# Shaping a minibinder against a DYW domain-containing protein

The target is a DYW domain-containing protein from flowering plants (Mesangiospermae), and the sequence used here may be a single domain of it.

Target sequence: MYSKCGNVENAKRVFGGIPRPDIVSWTALITGYAQNCLPDKALEYFDLLLKSGTQPDHIVFVGVLSACTHAGLVDKGLEYFHSVKEKHGLTHTADHYACIVDLLARSGRFEEAEGIISKMPMKPDKFLWASLLGGCRIHGNLELAKQAAEALFGIEPENPATYITMANIYATASRWSDVAKIRKKMDDRGVVKKPGLSWIEIKREVHFFLVGDTSHPQSKEMHELLVEISKKMKEEGYVPDTNFVLHDVEEEQKEQNLSYHSEKLAVATNASSILEKWCFAPHLVQKEKEEAALHLTFLSSVDL

The starting design, a minibinder of 68 residues in two helices: MTKMEELEQYQRQYYQLESVMIPLLRELLRLLNEGASPRAIRKVHKDVKFVNRLMEDVFYEMGMVMRR

This is the structural model for those sequences.
């Protein structure tokens, strides 16, 4: 794998050899730092750019706003955003608006984000709406989430991500009828799962991503609860039967005893299925952690 | 939005759905231990199935993004 640090170091070496760097050289270095998760360096070099008397361009400001987002510097980001016009006489671009809305939405400052959107002179793009929806999910802003989702439905109606995000927001708020409605909307519009990937292939790759990033405490607790439920059902004699078609409890002749056993058999079968989907055999866990760490490193380097 | 940023958004969605699932599974286990009525078990189990389907959808979308 080619090291991304080598690209930044080469840019620093070349930049250091230029007696009076032009805006192209400044922008390349600053955006390079922002993209390589070095927001403090990006902002430091932006200060140096300003002190040099070089006029910033719109691209360097996208890098600066992105650095503020990575560093969580909301008020600083707002200062930079306003300075685009107020200090440098530049016109805000769609990318500047998307960046500042993302920053505000992630911090939960939705009234300010709405104010920016209402004043922007061009139509918000899908990146702006997706960023807003992501912030709404984090902070549970249901009203604004619905607005962002409707815009995204108009722009990219075939994208399942909007439907899944809205379902997540409704589920987190315990709005179960709305979860069912949004899922039905997705089905009715023919938004389909993509063919060609088996659950086994997806499970391995996504599991590598989840395990390699962090060991999440909630995943462990969920696994333990499923094991306990499966153990309880096995102790009561309920064994999953994938070869047996259960009759629905249909004719309510008030035969509640059959309903009781049918429901417990359904629980045993479902818990076993969930465990198979979400858990791997124990002897593979350490190998999977090692492979997931390597795979995640590869994905990060390819994207940058 | 980059591929990595998209994966991180899905990862956050997945973990939020886990946080919804955990209390449902605790309640299901409690009802099973108490020998609760089939109506009570069915109600919670239905919610477990709904949330599991949402988790499957997020998990699938992460796989599709990783394959792009």
């Amino acid at each position: 794998m080619y090291s991304k640090c080598g690209n930044v170091e080469n840019a620093k070496r070349v930049f250091g050899g230029i007696p009076r760097p032009d805006i192209v050289s400044w922008t390349a270095l600053i955006t390079g730092y922002a993209q390589n998760c070095l927001p403090d360096k990006a902002l430091e070099y932006f200060d140096l750019l300003l002190k040099s008397g070089t006029q910033p361009d719109h691209i360097v400001f996208v890098g600066v706003l992105s650095a503020c987002t990575h560093a969580g510097l909301v008020d600083k980001g707002l200062e930079y955003f306003h300075s685009v016009k107020e200090k440098h006489g530049l016109t805000h671009t769609a990318d500047h608006y998307a960046c500042i809305v993302d920053l505000l939405a992630r911090s939960g400052r939705f009234e300010e984000a709405e104010g920016i959107i209402s004043k922007m002179p061009m139509k918000p793009d899908k990146f702006l709406w997706a960023s807003l929806l992501g912030g709404c999910r984090i902070h549970g802003n249901l009203e604004l989430a619905k607005q962002a989702a409707e815009a995204l439905f108009g722009i990219e109606p075939e994208n399942p991500a909007t439907y899944i995000t809205m379902a997540n927001i409704y589920a987190t708020a315990s709005r179960w009828s709305d979860v069912a409605k949004i899922r039905k909307k997705m089905d009715d519009r023919g938004v389909v799962k993509k063919p060609g990937l088996s659950w086994i292939e997806i499970k391995r790759e996504v599991h590598f991503f989840l395990v390699g990033d962090t060991s999440h405490p909630q995943s462990k607790e969920m696994h333990e609860l499923l094991v306990e439920i499966s153990k309880k059902m096995k102790e009561e004699g309920y064994v999953p039967d994938t070869n047996f078609v259960l009759h629905d409890v249909e004719e309510e002749q008030k035969e509640q005893n059959l309903s009781y056993h049918s429901e417990k058999l359904a629980v045993a079968t479902n818990a076993s299925s969930i465990l198979e989907k979400w858990c791997f055999a124990p002897h593979l866990v350490q190998k999977e952690k090692e492979e997931a760490a390597l795979h995640l490193t590869f994905l990060s380097s390819v994207d940058l | 939005m980059t591929k990595m940023e998209e994966l991180e958004q899905y990862q956050r969605q997945y973990y939020q759905l886990e946080s919804v699932m955990i209390p449902l599974l605790r309640e299901l286990l409690r009802l099973l231990n108490e020998g609760a009525s089939p109506r009570a078990i069915r109600k919670v189990h239905k919610d477990v199935k709904f949330v599991n389907r949402l988790m499957e959808d997020v998990f699938y979308e992460m796989g599709m993004v990783m394959r792009r």

The site is mostly helical. It offers nonpolar side chains, including the target's I164, V206, F209, M222 and I229, alongside charged ones such as R106, R137, R183 and E221.

Every structure here is predicted, and every binding outcome is computed from those structures rather than measured. Each round compares a variant with the best design so far, called the reference.

## Round 1: R53H

Q: Suppose we can only afford variants that improve binding. Does R53H qualify?

A: It doesn't; predicted binding is flat. In helix 2, binder R53 sits near the target's R183, another positive charge. Histidine removes that pairing and rests against R183, while contacts elsewhere come and go. Any relief from repulsion brings no net benefit, so the starting design remains the reference.

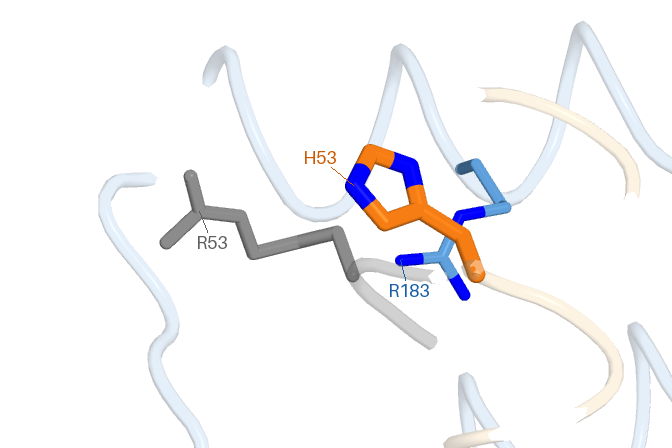
R53H beside target R183, with the old side chain in gray, the new one in orange and the target in blue. In every panel, a dashed line is a polar contact in that particular model; only those that persist from model to model count as bonds in the text.

## Round 2: E61L

Q: What is the expected binding outcome of E61L?

A: Probably much improved binding. Binder E61, in helix 2, forms a salt bridge with target K194. Leucine instead nestles against the target's I164, T165 and N168. The binder shifts, bringing its E6 into salt bridges with target R106 and R137 and its M1 against target I138, while some other contacts lapse.

Exposed salt bridges often contribute little because water competes for both charges. Covering the surface around I164 with leucine may be worth more, and the new pose may add to the gain. E61L is carried forward.

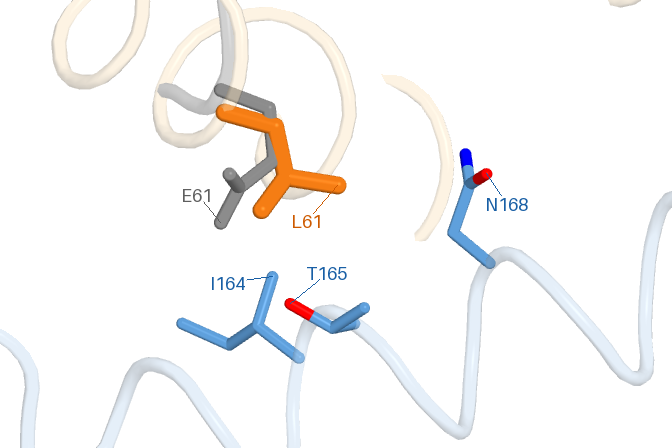
E61L with target I164, T165 and N168, the old binder laid onto the new pose.

## Round 3: V20K

Q: Would V20K hurt how this binder sticks to the target?

A: No, the prediction shows no real effect. In the reference, binder V20 in helix 1 has no consistent partner. The longer lysine reaches target W176, but apparently that touch adds too little to matter, and valine stays.

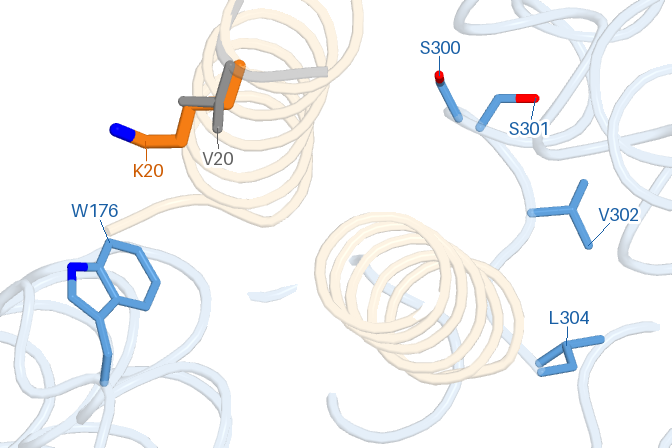
V20K with target W176 and nearby S300, S301, V302 and L304.

## Round 4: N33I

Q: How would you summarise the consequence of N33I for binding?

A: Essentially unaltered binding, as modelled. Binder N33 in helix 1 only grazes target K232, whereas isoleucine lies against it. Other contacts appear, but binder E18 loses its hydrogen bond to target S219. Gains and losses may cancel, and the reference stands.

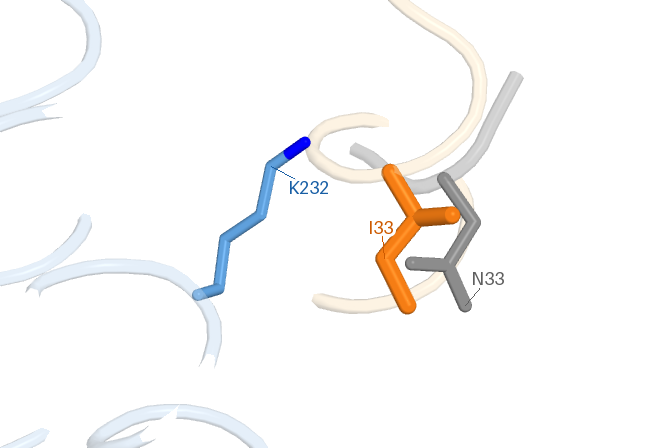
N33I next to target K232.

## Round 5: E6Q

Q: With a budget only for better binders, does E6Q make the cut?

A: It doesn't; predicted binding goes down. Binder E6 in helix 1 pairs with the target's R106 and R137 and leans on I138. Glutamine, similar in size but neutral, keeps the I138 contact and loses the salt bridges. That points to negative charge as the useful feature here, and E6 is retained.

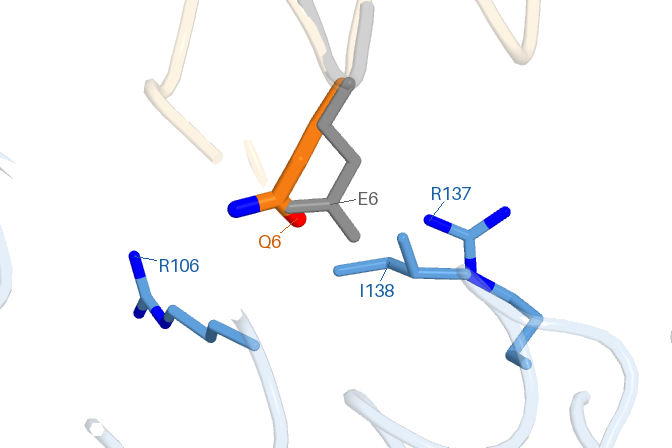
E6Q among target R106, R137 and I138.

## Round 6: E8A and N52D

Q: What should we expect from E8A together with N52D?

A: Probably unchanged binding. Binder position 8 in helix 1 merely brushes target F209 with either side chain. In helix 2, D52 preserves asparagine's contact with target I274 and its hydrogen bond to W278, and adds a salt bridge to K277. The cost of drawing a charge out of water may offset that bridge. Neither substitution is kept.

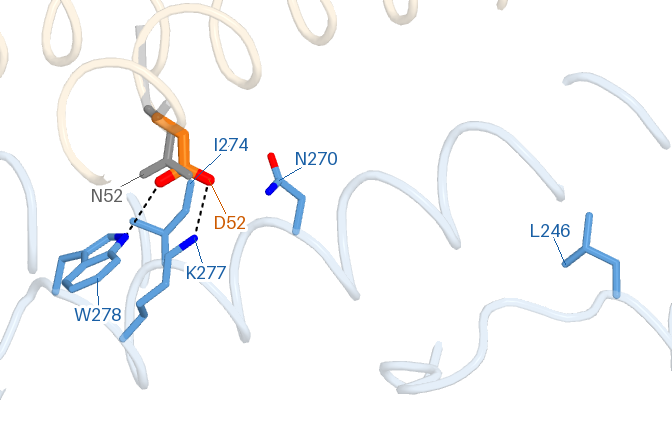
N52D with target N270, I274, K277 and W278.

## Round 7: Q11R and L61E

Q: Would Q11R with L61E hurt the binder's hold on the target?

A: Yes, the pair is predicted to hurt badly. Binder Q11 in helix 1 touches target F209; arginine adds a hydrogen bond to that residue's backbone, contact with L210 and a salt bridge to D213. Glutamate at binder position 61, however, leaves the target's I164, T165 and N168 to pair with K193. The pose moves, and binder E6 loses its salt bridges.

Since this reverses round 2, losing leucine is the likely cause, although Q11R is not tested alone. The reference is unchanged.

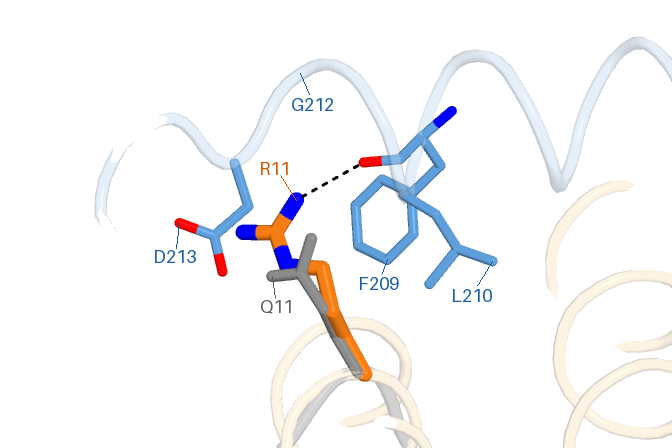
Q11R with target F209, L210 and D213, the old binder laid onto the new pose.

## Round 8: Y10E and M66Y

Q: In brief, what do Y10E and M66Y do to binding?

A: They leave predicted binding about the same. Binder Y10 in helix 1 lies against target R137 and hydrogen-bonds to it. Glutamate makes a salt bridge there, but binder E6 and Q9 lose their own bonds to R137, so one partner seems to replace others. In helix 2, Y66 gains a hydrogen bond to target E205 while giving up methionine's contacts with V206 and F209. Both substitutions are set aside.

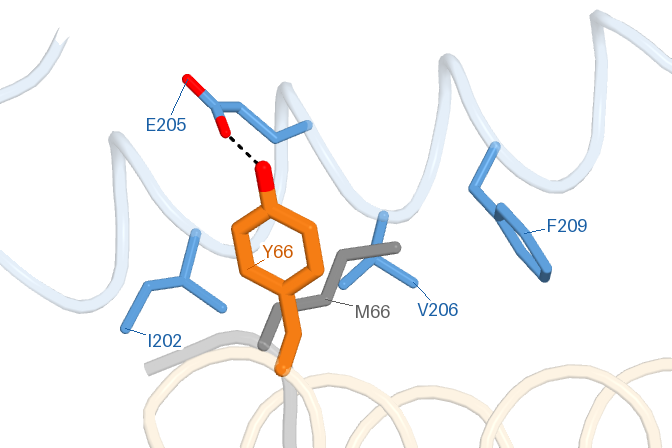
M66Y with target I202, E205, V206 and F209.

## Round 9: Y10R and G35I

Q: If only improvements are worth paying for, do Y10R and G35I together qualify?

A: They don't; predicted binding falls sharply. In the reference, binder Y10 engages target R137, and binder G35, in the loop between the helices, skims target Y260. The variant cannot be placed reliably on the target, so its contacts offer no explanation. Arginine might repel R137, or isoleucine might strain a turn that needs glycine's flexibility. Neither is isolated, and neither is kept.

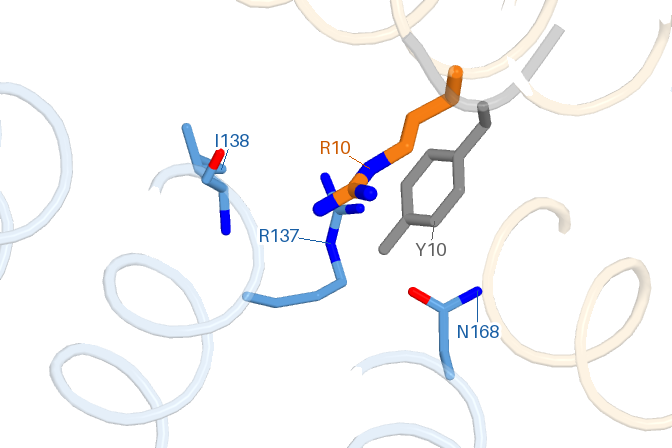
Y10R near target R137, I138 and N168, the variant laid onto the earlier design's pose.

## Round 10: Y15Q

Q: What binding outcome is expected for Y15Q?

A: Probably no change. Binder Y15 in helix 1 rests on target H216. With glutamine, that contact gives way to a backbone hydrogen bond with target Q218, and binder R42 gains a hydrogen bond to target S259. The aromatic ring seems dispensable, but without a gain the reference keeps it.

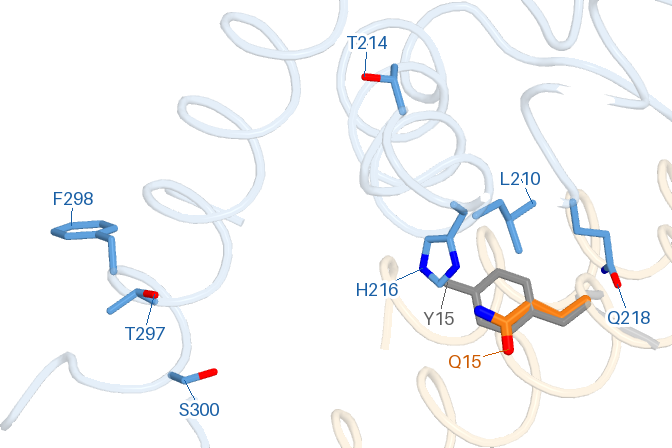
Y15Q with target L210, H216 and Q218.

## Round 11: I22V

Q: Would I22V weaken the binder's grip?

A: No, it is predicted to help. Binder position 22 in helix 1 touches the target's Q218, E221 and M222 both before and after, so the contacts do not explain the gain. Valine is one carbon smaller and may simply fit more comfortably. I22V joins E61L in the reference.

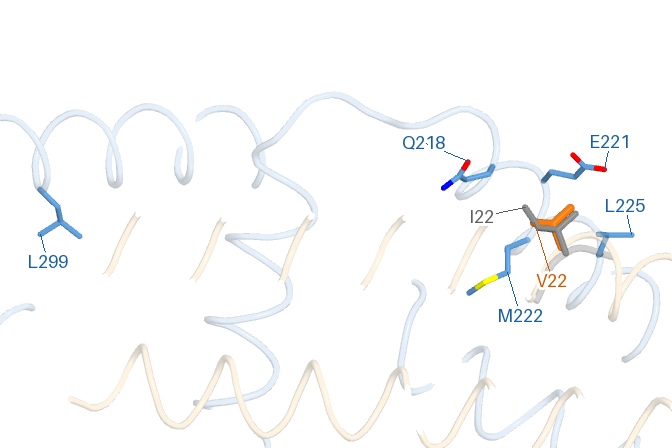
I22V with target Q218, E221, M222 and L225.

## Round 12: Y15D

Q: How would you sum up the effect of Y15D?

A: Reduced binding, by prediction. In the current reference, binder Y15 touches target H216 and makes hydrogen bonds involving the backbone with L210 and Q218. Aspartate holds no lasting contact, and nearby binder Q11 loses its hold on target F209. Because glutamine is tolerated in round 10, aspartate's shorter reach or its charge is a likelier cause than the missing ring. Tyrosine stays.

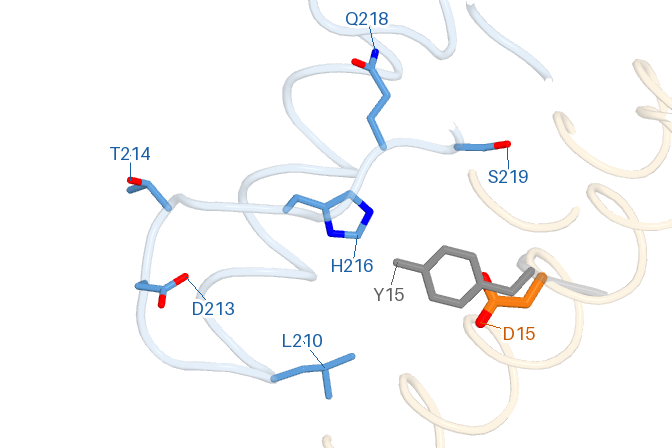
Y15D with target L210, D213, H216 and Q218.

## Round 13: L54T and F59I

Q: On a budget reserved for improvements, does L54T with F59I qualify?

A: It qualifies; predicted binding goes up. Both positions lie in helix 2. Binder L54 touches target A171 and W176, whereas threonine hydrogen-bonds to R183. Binder F59 touches target K203, V206 and W278, whereas isoleucine keeps only V206. Binder M1 also gains a hydrogen bond between its backbone and that of target R106, while other contacts with W278 disappear.

A polar partner for R183, less bulk beside V206, or both could account for the gain. The two substitutions are carried forward together.

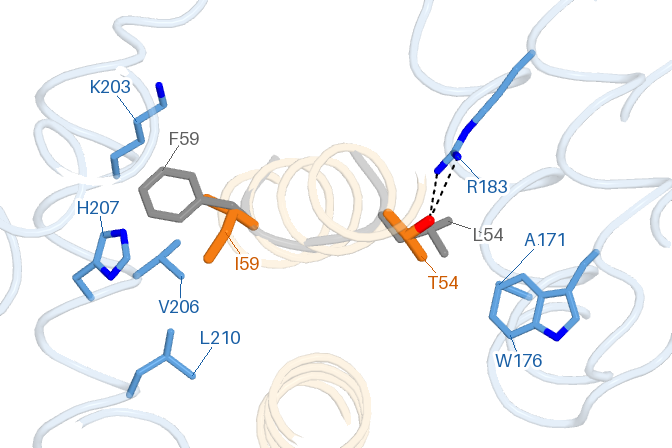
L54T and F59I with target A171, W176, R183, K203 and V206.

## Round 14: H45M

Q: What do we expect H45M to do to binding?

A: Probably very little. Binder H45 in helix 2 sits against target A266 and V267 and hydrogen-bonds to N270. Methionine finds no stable partner, the pose shifts, and further contacts are lost. These losses do not explain the level outcome. Histidine remains in the reference.

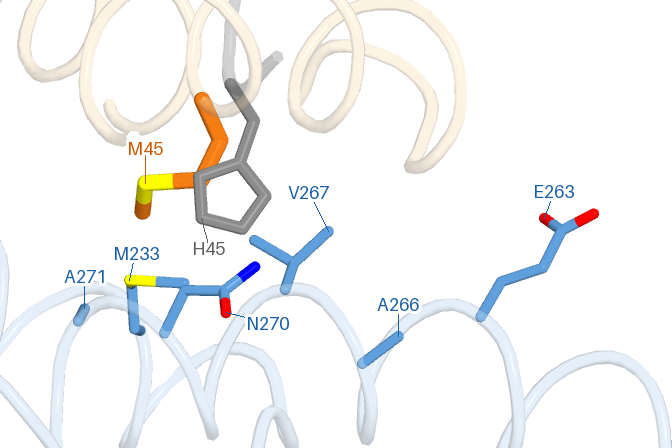
H45M with target E263, A266, V267 and N270.

## Round 15: N52D

Q: Would N52D on its own hurt how the binder sticks?

A: No, the computed result is about the same. Binder N52 now touches only target I274. Aspartate keeps that contact and adds a hydrogen bond to N270 and a salt bridge to K277. As in round 6, the new polar bonds may only repay those lost with water. The substitution is not adopted.

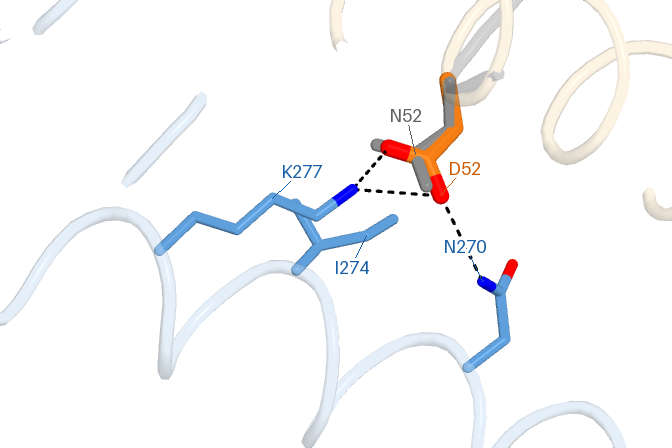
N52D beside target N270, I274 and K277.

## Round 16: E27K and D47K

Q: What is the overall binding consequence of E27K with D47K?

A: Binding is predicted to be unaltered. Binder positions 27 in helix 1 and 47 in helix 2 make no sustained contact with the target before or after, which probably explains why reversing their charges matters so little. The reference stands.

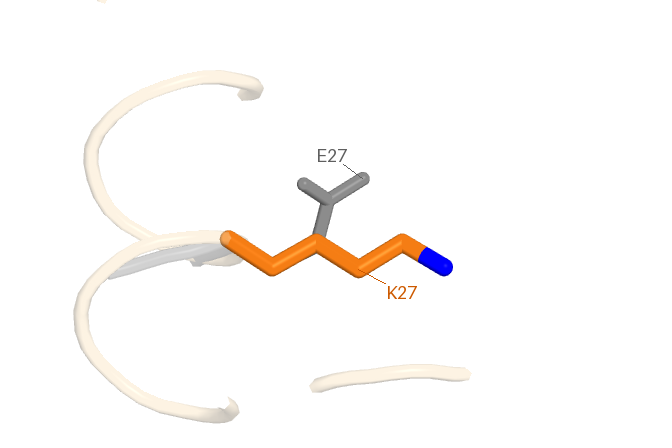
E27K, with no target residue close enough to be drawn.

## Round 17: D57A

Q: If we fund only variants that bind better, does D57A qualify?

A: It doesn't; predicted binding drops steeply. Binder D57 in helix 2 lies against target I164 and forms salt bridges with R183 and K193. With alanine the binder moves, placing this position against target Q35, and binder E6 loses target R106 and R137. The aspartate appears to hold the wider interface in register, and it is retained.

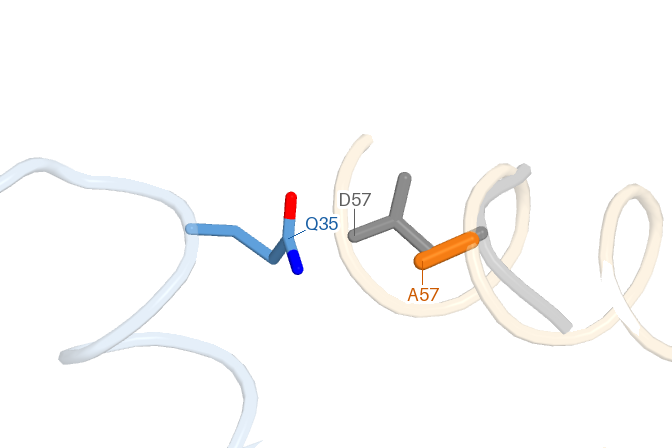
D57A with target Q35, the old binder laid onto the new pose.

## What this target wants

The best design is the reference from round 13, carrying I22V, L54T, F59I and E61L. It is predicted to bind far better than the start, and its interface is modelled with confidence.

Final sequence: MTKMEELEQYQRQYYQLESVMVPLLRELLRLLNEGASPRAIRKVHKDVKFVNRTMEDVIYLMGMVMRR

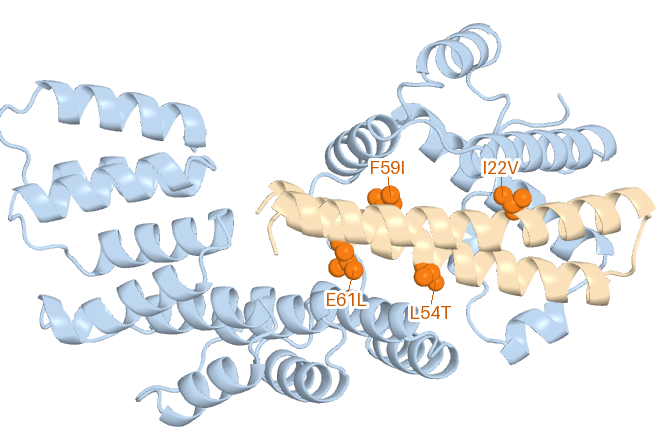
The final complex, with the target in pale blue, the binder in pale orange and side chains that differ from the start as orange spheres.

The predictions favor leucine over glutamate at binder position 61, against target I164, T165 and N168. They also favor acidic side chains where the target's positive charges cluster: binder E6 facing R106 and R137, and binder D57 facing R183 and K193.

Along helix 1, they prefer valine to isoleucine at binder position 22, while binder L25, L28, L29 and L32, untested here, cover the surface around target I229. In helix 2, they favor polar T54 by target R183 and nonpolar I59 by target V206, taken as a pair. Binder position 15 accepts tyrosine or glutamine.

The predictions argue against removing the charge at binder position 6 or 57, placing aspartate at 15, or combining Y10R with G35I. Extra contacts at binder positions 20, 33 and 52 bring no computed gain, so a new contact alone is weak evidence of a better design.